# A nanobody interface with a Bacillota peptidylprolyl isomerase

The target is a peptidylprolyl isomerase from Bacillota.

Target sequence: MAKERLQAYYQAELAVLSGQEYRIGTRTLRRADLSEIRKAISELERQVQQLENQAAGNRSARARRIVIRDL

Starting nanobody, numbered sequentially along the chain: QVQLVETGGGLVQPGGSLRLSCTASGFTLKIYRMYWVRQAPGKGLEWLSGIYDPLGLTSYARSVKGRFTISRDNAKNTLYLQMNSLQPDDTAVYFCVKIAGDDVSGDGPAYWGQGTQVTVSS

A model of the two together, with the target as the first chain:
């Protein structure tokens, strides 16, 4: 899930900035990976924001009983 | 001169509550990703919570979700951590951390406060 993945990258960012390593799945991330970590964070933050906006809009649309395709 | 000053720690009984404050100077809180972290005696750093206001995002580690709430007051340039239902395992030094945002050069380090001690003991 994008929100859980985002939290893992937040923890990775803290770890590598503190001189530690952090493991996500099978991959171990280090300080040299910081730009990749920050890129992943930026992408995931936008995805989470968009998913939360879509969920709010979809619930509102469902409450209004509109004719749209399934989610 | 980025500075972060944590306050609000102290001794509290199990089940009690504390609100930590982190007053920032030298930068505007609301445009940066900010974390709360803690370090228990003899343990490594534990990420607790984050806030990134430009996207309206807050997040929490499972160990504190439902008990801790991150917030900020932009007029006071201050970050908060409301901690409820505290238990002895929450005993630690708590730090706020300024993280480089999307607009920071590749050399932007994390900035830390000095920390504030929280002790949960009966």
């Amino acid at each position: 899930m994008a929100k859980e993945r985002l939290q893992a990258y937040y923890q990775a960012e803290l770890a590598v900035l503190s001189g530690q390593e952090y493991r996500i799945g099978t991959r171990t991330l280090r300080r040299a990976d910081l730009s990749e970590i920050r890129k992943a964070i930026s992408e995931l933050e936008r995805q989470v924001q968009q998913l939360e906006n879509q969920a709010a809009g979809n619930r509102s649309a469902r409450a209004r009983r509109i004719v749209i395709r399934d989610l | 001169q980025v500075q972060l000053v944590e306050t609000g720690g102290g001794l509290v009984q199990p089940g009690g509550s504390l609100r930590l404050s982190c007053t920032a100077s030298g930068f505007t809180l609301k445009i940066y990703r900010m974390y709360w972290v803690r370090q228990a005696p003899g343990k490594g750093l534990e990420w607790l919570s984050g806030i990134y206001d430009p996207l309206g995002l807050t997040s929490y580690a499972r160990s504190v979700k439902g008990r801790f709430t991150i917030s900020r007051d932009n007029a006071k340039n201050t970050l908060y951590l409301q901690m409820n239902s505290l238990q002895p395992d929450d005993t630690a030094v708590y730090f706020c951390v300024k993280i480089a945002g999307d607009d920071v050069s590749g050399d932007g380090p994390a900035y830390w406060g000095q920390g504030t001690q929280v002790t949960v003991s009966s």

All structures and binding effects here are inferred by computation, not observed in experiments.

## The CDR2 and CDR3 loops

The first candidate is P54→K + L55→R, in the binder's CDR2. P54 grazes target Q49, while L55 rests against target E45 and Q49, with a backbone hydrogen bond to the latter. The model says this pair weakens the interface. No reliable pose emerges, so contacts cannot explain the loss. The starting design remains the incumbent, the best so far and the basis for the next candidate.

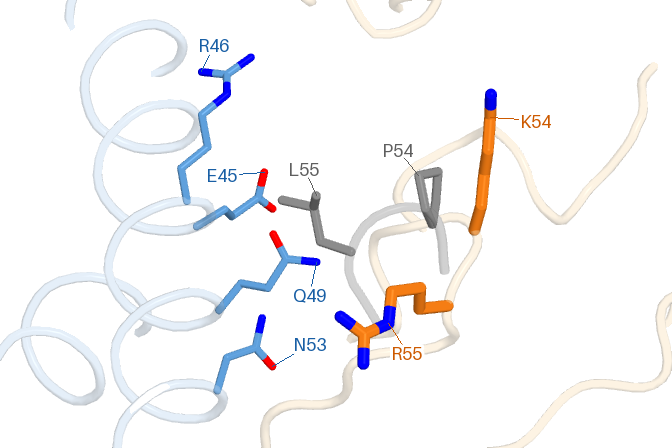
P54→K + L55→R laid onto the incumbent's pose near target E45 and Q49, with old side chains gray, new ones orange and target residues blue. Dashes in these pictures mark polar contacts in a single prediction; only those that persist from model to model count as bonds in the text.

Next comes Y52→S + I99→P. Y52 in CDR2 lies against target E45, and I99 in CDR3 against target E13. This variant is predicted to bind more strongly and becomes the incumbent. S52 hydrogen-bonds to target E45, while P99 still touches target E13 and adds a backbone hydrogen bond to target R38. Binder D107 gains a hydrogen bond to target S35, though binder R33 loses its salt bridge to target E45. Serine may relieve crowding and proline may stiffen CDR3, but their contributions cannot be separated.

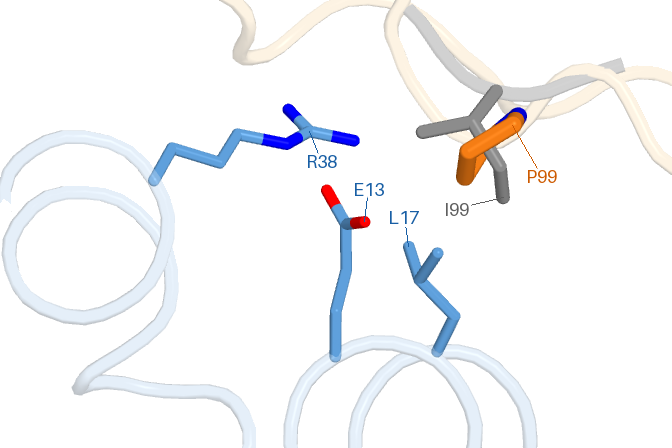
I99→P beside target E13, L17 and R38.

In S59→V + G106→D, the CDR2 serine starts against target Y10, and the CDR3 glycine has a backbone hydrogen bond to target R38. Predicted recognition of the target improves over the incumbent, so both edits carry forward. V59 reaches target K3, L6, Q7 and Y10, while D106 keeps the backbone bond. Valine plausibly covers more of the helix, and aspartate may suit the positive charge of target R38.

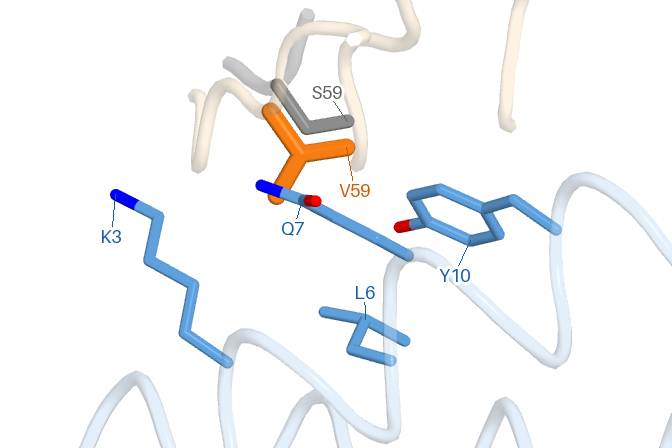
S59→V among target K3, L6, Q7 and Y10.

S52→Y + D106→G restores two starting residues. S52 now nestles against target E45, and D106 holds the backbone bond to target R38. Put simply, the pair is expected to make the binder stick far less tightly. Y52 touches target Y10 and E45, and G106 keeps the bond, but the pose shifts: binder Y35 and W47 leave target Y10, and binder V37 leaves target L14. The bulky ring may displace its neighbors, while glycine may loosen CDR3.

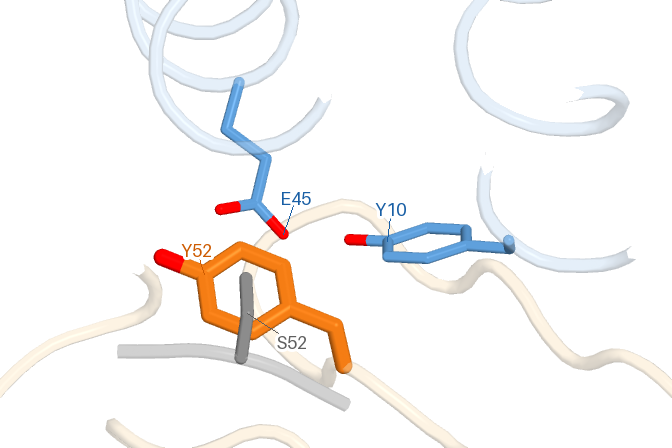
S52→Y beside target Y10 and E45.

D53→N + L57→I stays within CDR2. D53 only brushes target E45, whereas L57 sits against target L6, E45 and V48. The model says these edits strengthen the interface, and both join the incumbent. N53 remains peripheral, and I57 trades target L6 for Q49. Removing a negative charge near target E45 may ease repulsion, or isoleucine's branching may fit the helix better.

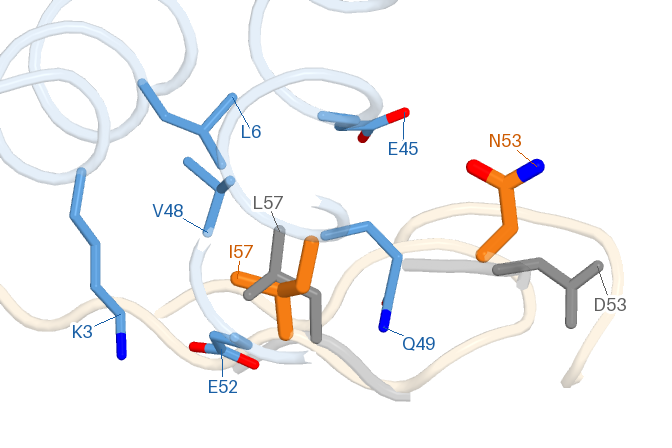
D53→N + L57→I near target L6, E45, V48 and Q49.

A100→S + G108→L alters two CDR3 residues that only skim target R38. The variant is predicted to bind less strongly than the incumbent. Both replacements still only skim that arginine, so the contacts leave the loss unexplained.

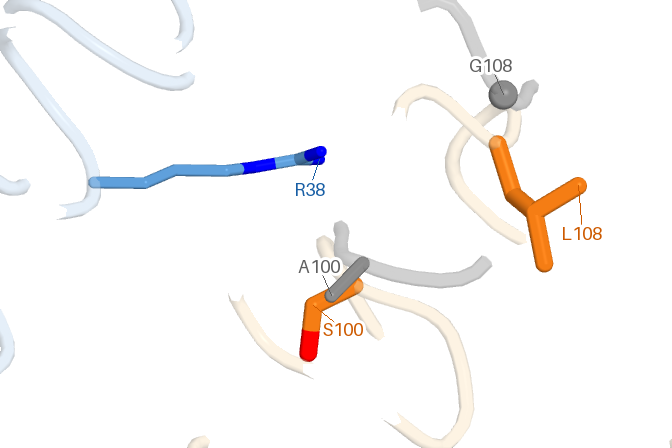
A100→S + G108→L near target R38.

## Around target Y10, E13 and L14

In Y35→N + N53→L, the CDR1 tyrosine lies against target Y10 and L14 and hydrogen-bonds to target E13, while N53 grazes target E45. Computed recognition is far poorer than in the incumbent. N35 retains only target L14, L53 finds no stable partner, and the backbone bonds from binder Y60 to target Q7 and binder P99 to target R38 disappear. Asparagine is probably too short to replace both ring and hydroxyl, though the edit at 53 may contribute.

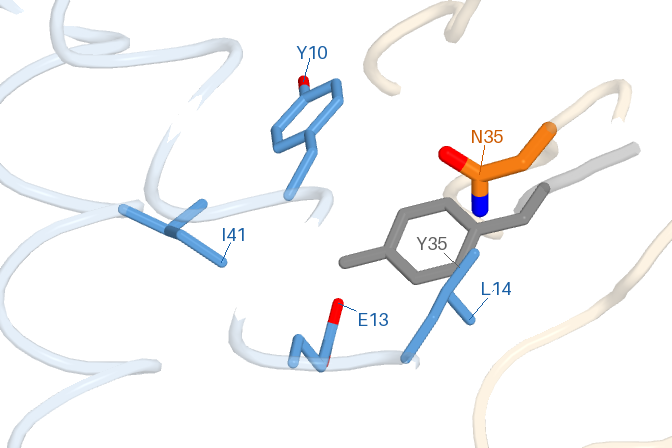
Y35→N among target Y10, E13 and L14.

R33→F + P99→H pairs CDR1 with CDR3. R33 lies along target Y10 and I41 and forms a salt bridge with target E13, despite the like charge of target R38 nearby. P99 touches target E13 and bonds through its backbone to target R38. Put simply, the binder is expected to stick far less tightly. The model finds no dependable pose. Lost charge pairing and added bulk near target E13 are possible causes.

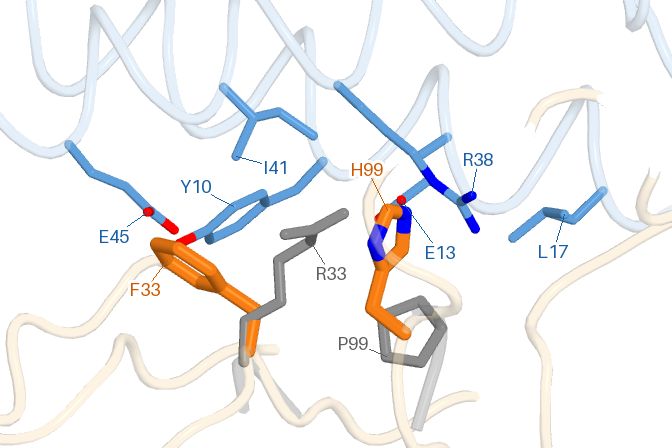
R33→F + P99→H laid onto the incumbent's pose near target Y10, E13, R38 and I41.

L55→Q + P99→W replaces a leucine resting on target Q49 and the proline between target E13 and R38. The model says this greatly weakens the interface. Q55 keeps its partner, and W99 hydrogen-bonds to target E13 and reaches target L14 and L17. However, the backbone bonds to target R38 and Q7 vanish. Proline's backbone geometry may matter more than the surface a large ring can cover.

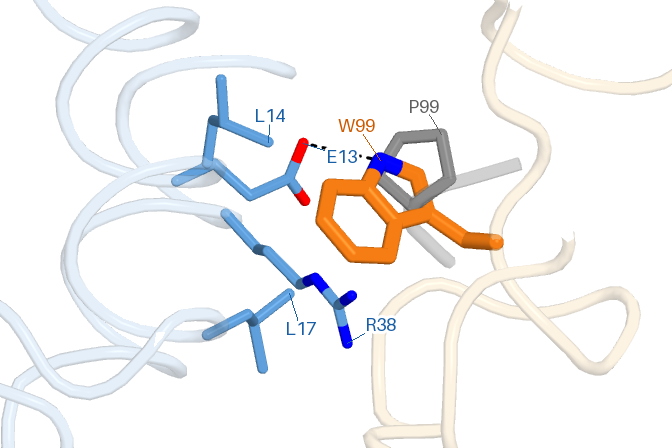
P99→W among target E13, L14, L17 and R38.

Y35→K + I57→V changes the tyrosine contacting target Y10, E13 and L14, and the isoleucine on target E45, V48 and Q49. The variant is predicted to bind far less strongly. There is no trustworthy pose to inspect. Lysine could in principle pair with target E13, but a flexible chain probably substitutes poorly for a flat ring. Valine's share is unknown.

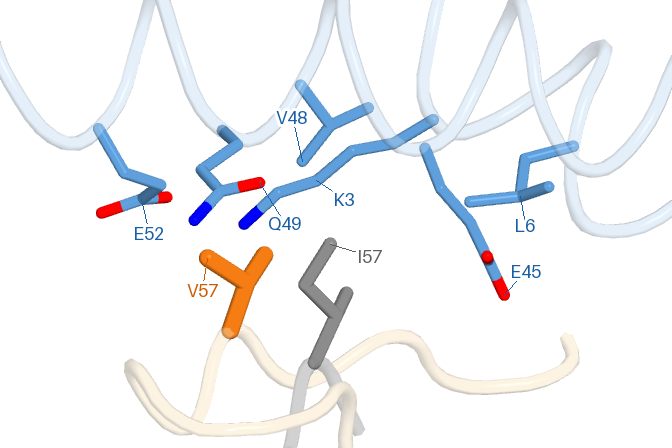
I57→V near target E45, V48 and Q49.

In R33→L + A100→W, the arginine starts against target Y10 and I41, paired with target E13, while the alanine hardly reaches target R38. Predicted recognition falls far below the incumbent's. L33 keeps only target Y10. W100 hydrogen-bonds to target E13 and leans on target R38 and I41. These gains may fail to repay the lost salt bridge, or tryptophan may itself strain the loop.

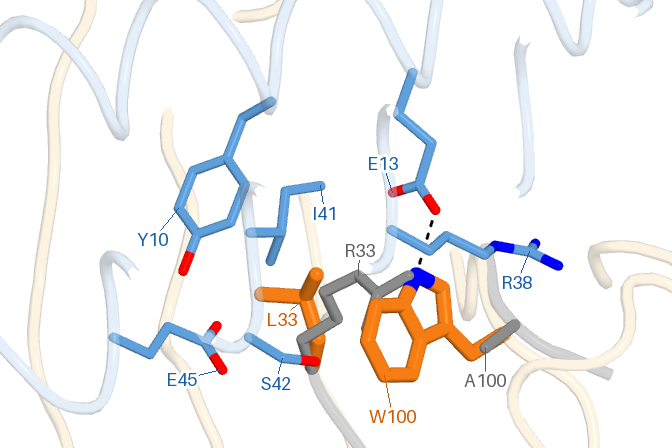
R33→L + A100→W among target Y10, E13, R38 and I41.

## Between target Q49 and the Y10 helix

L55→R + G108→L edits the leucine on target Q49 and the glycine at the fringe of target R38. Put simply, the binder is expected to stick about as before, and the incumbent stays. R55 still rests on target Q49, and L108 makes no lasting contact. Both sites seem tolerant. Unless these edits offset each other, that points to P54→K and A100→S as the likelier causes of the earlier losses.

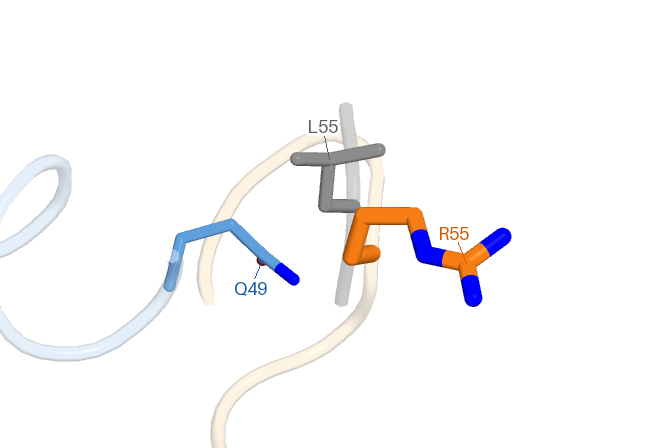
L55→R beside target Q49.

Y35→M + I57→Y removes the ring contacting target Y10, E13 and L14, and adds one where isoleucine meets target E45, V48 and Q49. The model says the interface weakens greatly. It cannot place the binder with confidence. Methionine lacks the hydroxyl that bonds to target E13, and tyrosine may be too large at 57, but neither cause is isolated.

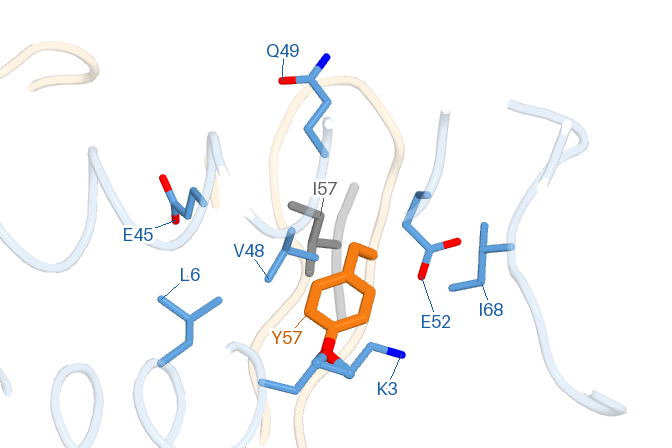
I57→Y near target L6, E45, V48 and Q49.

Y35→N + L55→D again replaces the tyrosine at target Y10, E13 and L14, now with the leucine on target Q49. This variant is predicted to bind far less strongly. D55 keeps its partner, but N35 holds only target L14, and binder Y60 and P99 again lose their backbone bonds. The same pattern with a different companion edit implicates Y35→N, suggesting that the ring helps seat the whole binder.

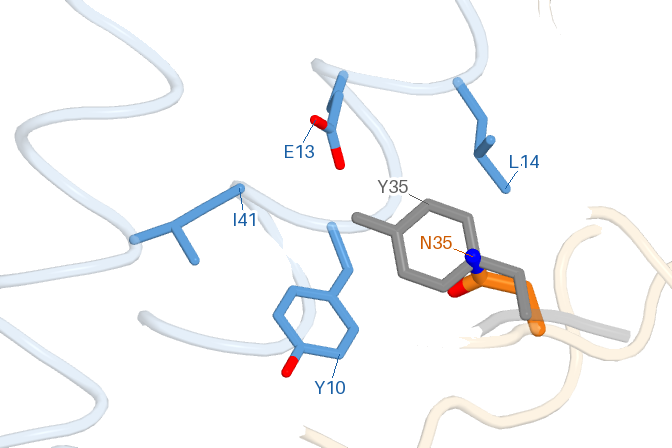
Y35→N beside target Y10, E13, L14 and I41.

In L55→R + I57→L, both old residues touch target Q49, and I57 also meets target E45 and V48. Computed recognition roughly equals that of the incumbent, which is retained. R55 keeps target Q49, and L57 keeps only target V48. Binder V59 gains target L6, while binder Y60 loses its bond to target Q7. Either isomer seems acceptable at 57, so isoleucine cannot safely be credited with the earlier gain from D53→N + L57→I.

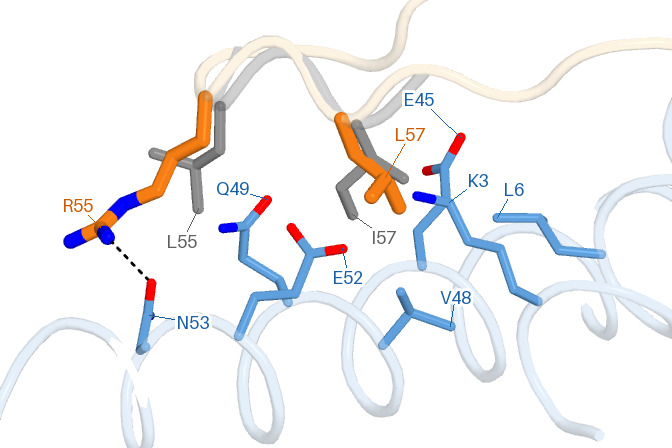
L55→R + I57→L near target E45, V48 and Q49.

## The charges around target E13 and R38

R33→S + D107→N replaces two salt-bridging residues. R33 pairs with target E13 while lying along target Y10 and I41, and D107 in CDR3 now pairs with target R31. Put simply, the binder is expected to stick far less tightly. S33 hydrogen-bonds to target E45 instead, and N107 merely brushes target R38. Losing the charge pairs and arginine's long packing surface is the likely cost, though its division between the edits is unknown.

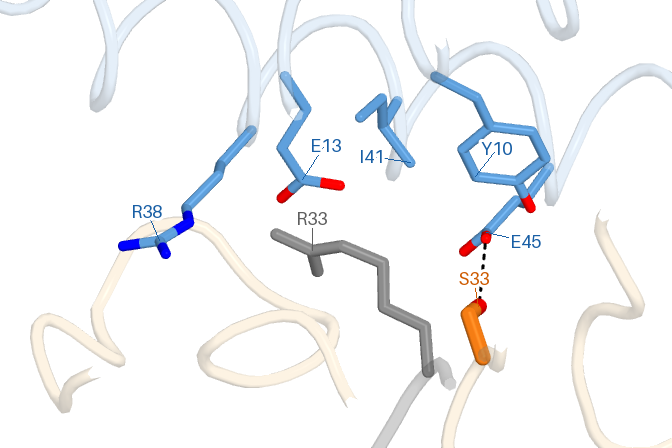
R33→S among target Y10, E13, I41 and E45.

Y35→D + P99→H changes two neighbors of target E13. Y35 also touches target Y10 and L14, and P99 bonds to target R38. The model says these edits greatly weaken the interface. With no reliable pose, explanations are tentative: aspartate removes the ring and may repel target E13, while histidine gives up proline's backbone constraint.

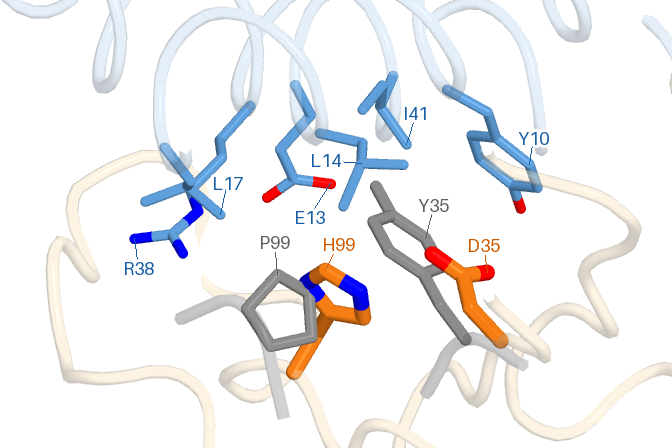
Y35→D + P99→H near target Y10, E13, L14 and R38.

L55→R + P99→D puts charges in place of the leucine on target Q49 and the proline contacting target E13 and R38. The variant is predicted to bind far less strongly. R55 keeps its contact. D99 forms a salt bridge with target R38 but sits near the negative target E13, and binder R33 abandons target Y10 and E13 for target S42 and E45. Since L55→R appears tolerated elsewhere, P99→D is the likelier cause, perhaps by disrupting the existing charge network.

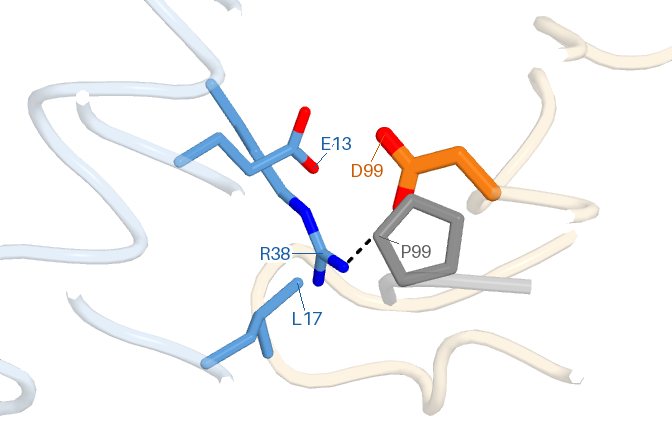
P99→D beside target E13, L17 and R38.

## The whole interface

The best design overall carries Y52→S + D53→N + L57→I + S59→V + I99→P + G106→D. It is predicted to bind far better than the starting nanobody, with moderate confidence in the modelled interface.

Final sequence: QVQLVETGGGLVQPGGSLRLSCTASGFTLKIYRMYWVRQAPGKGLEWLSGISNPLGITVYARSVKGRFTISRDNAKNTLYLQMNSLQPDDTAVYFCVKPAGDDVSDDGPAYWGQGTQVTVSS

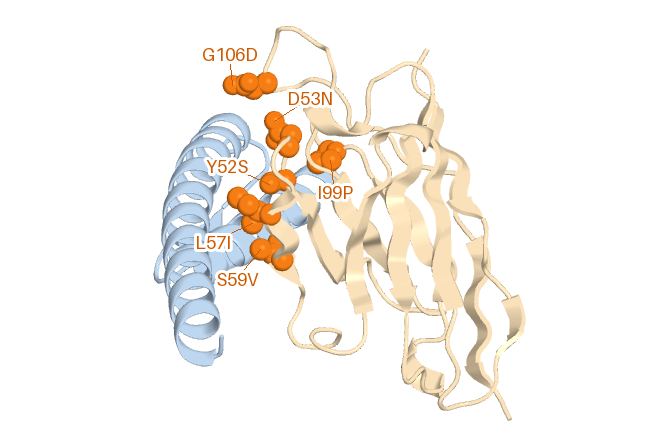
The final complex, with the target pale blue, the binder pale orange and side chains that differ from the start as orange spheres.

The predictions favor a binder centered on target Y10, E13 and L14. Tyrosine at binder position 35 supplies a ring for packing and a hydroxyl for target E13, and arginine at 33 supplies a long side chain and a salt bridge to the same glutamate. Binder framework residues V37, W47 and W112 add hydrophobic cover over target L14, though no candidate tests them.

In the binder's CDR2, the favored combination has small S52, neutral N53, the original P54, isoleucine or leucine at 57, and valine at 59. In CDR3, it has P99 and D106 making backbone bonds to target R38, and acidic D107 facing target R31. Binder positions 55 and 108 appear more permissive. These preferences all come from paired edits, so they are firmest as a set.

The predictions argue against replacing binder R33 or Y35, restoring tyrosine at 52 together with glycine at 106, or exchanging P99 for a bulky or acidic residue. They favor preserving the arrangement around target E13 over adding contacts that disturb it.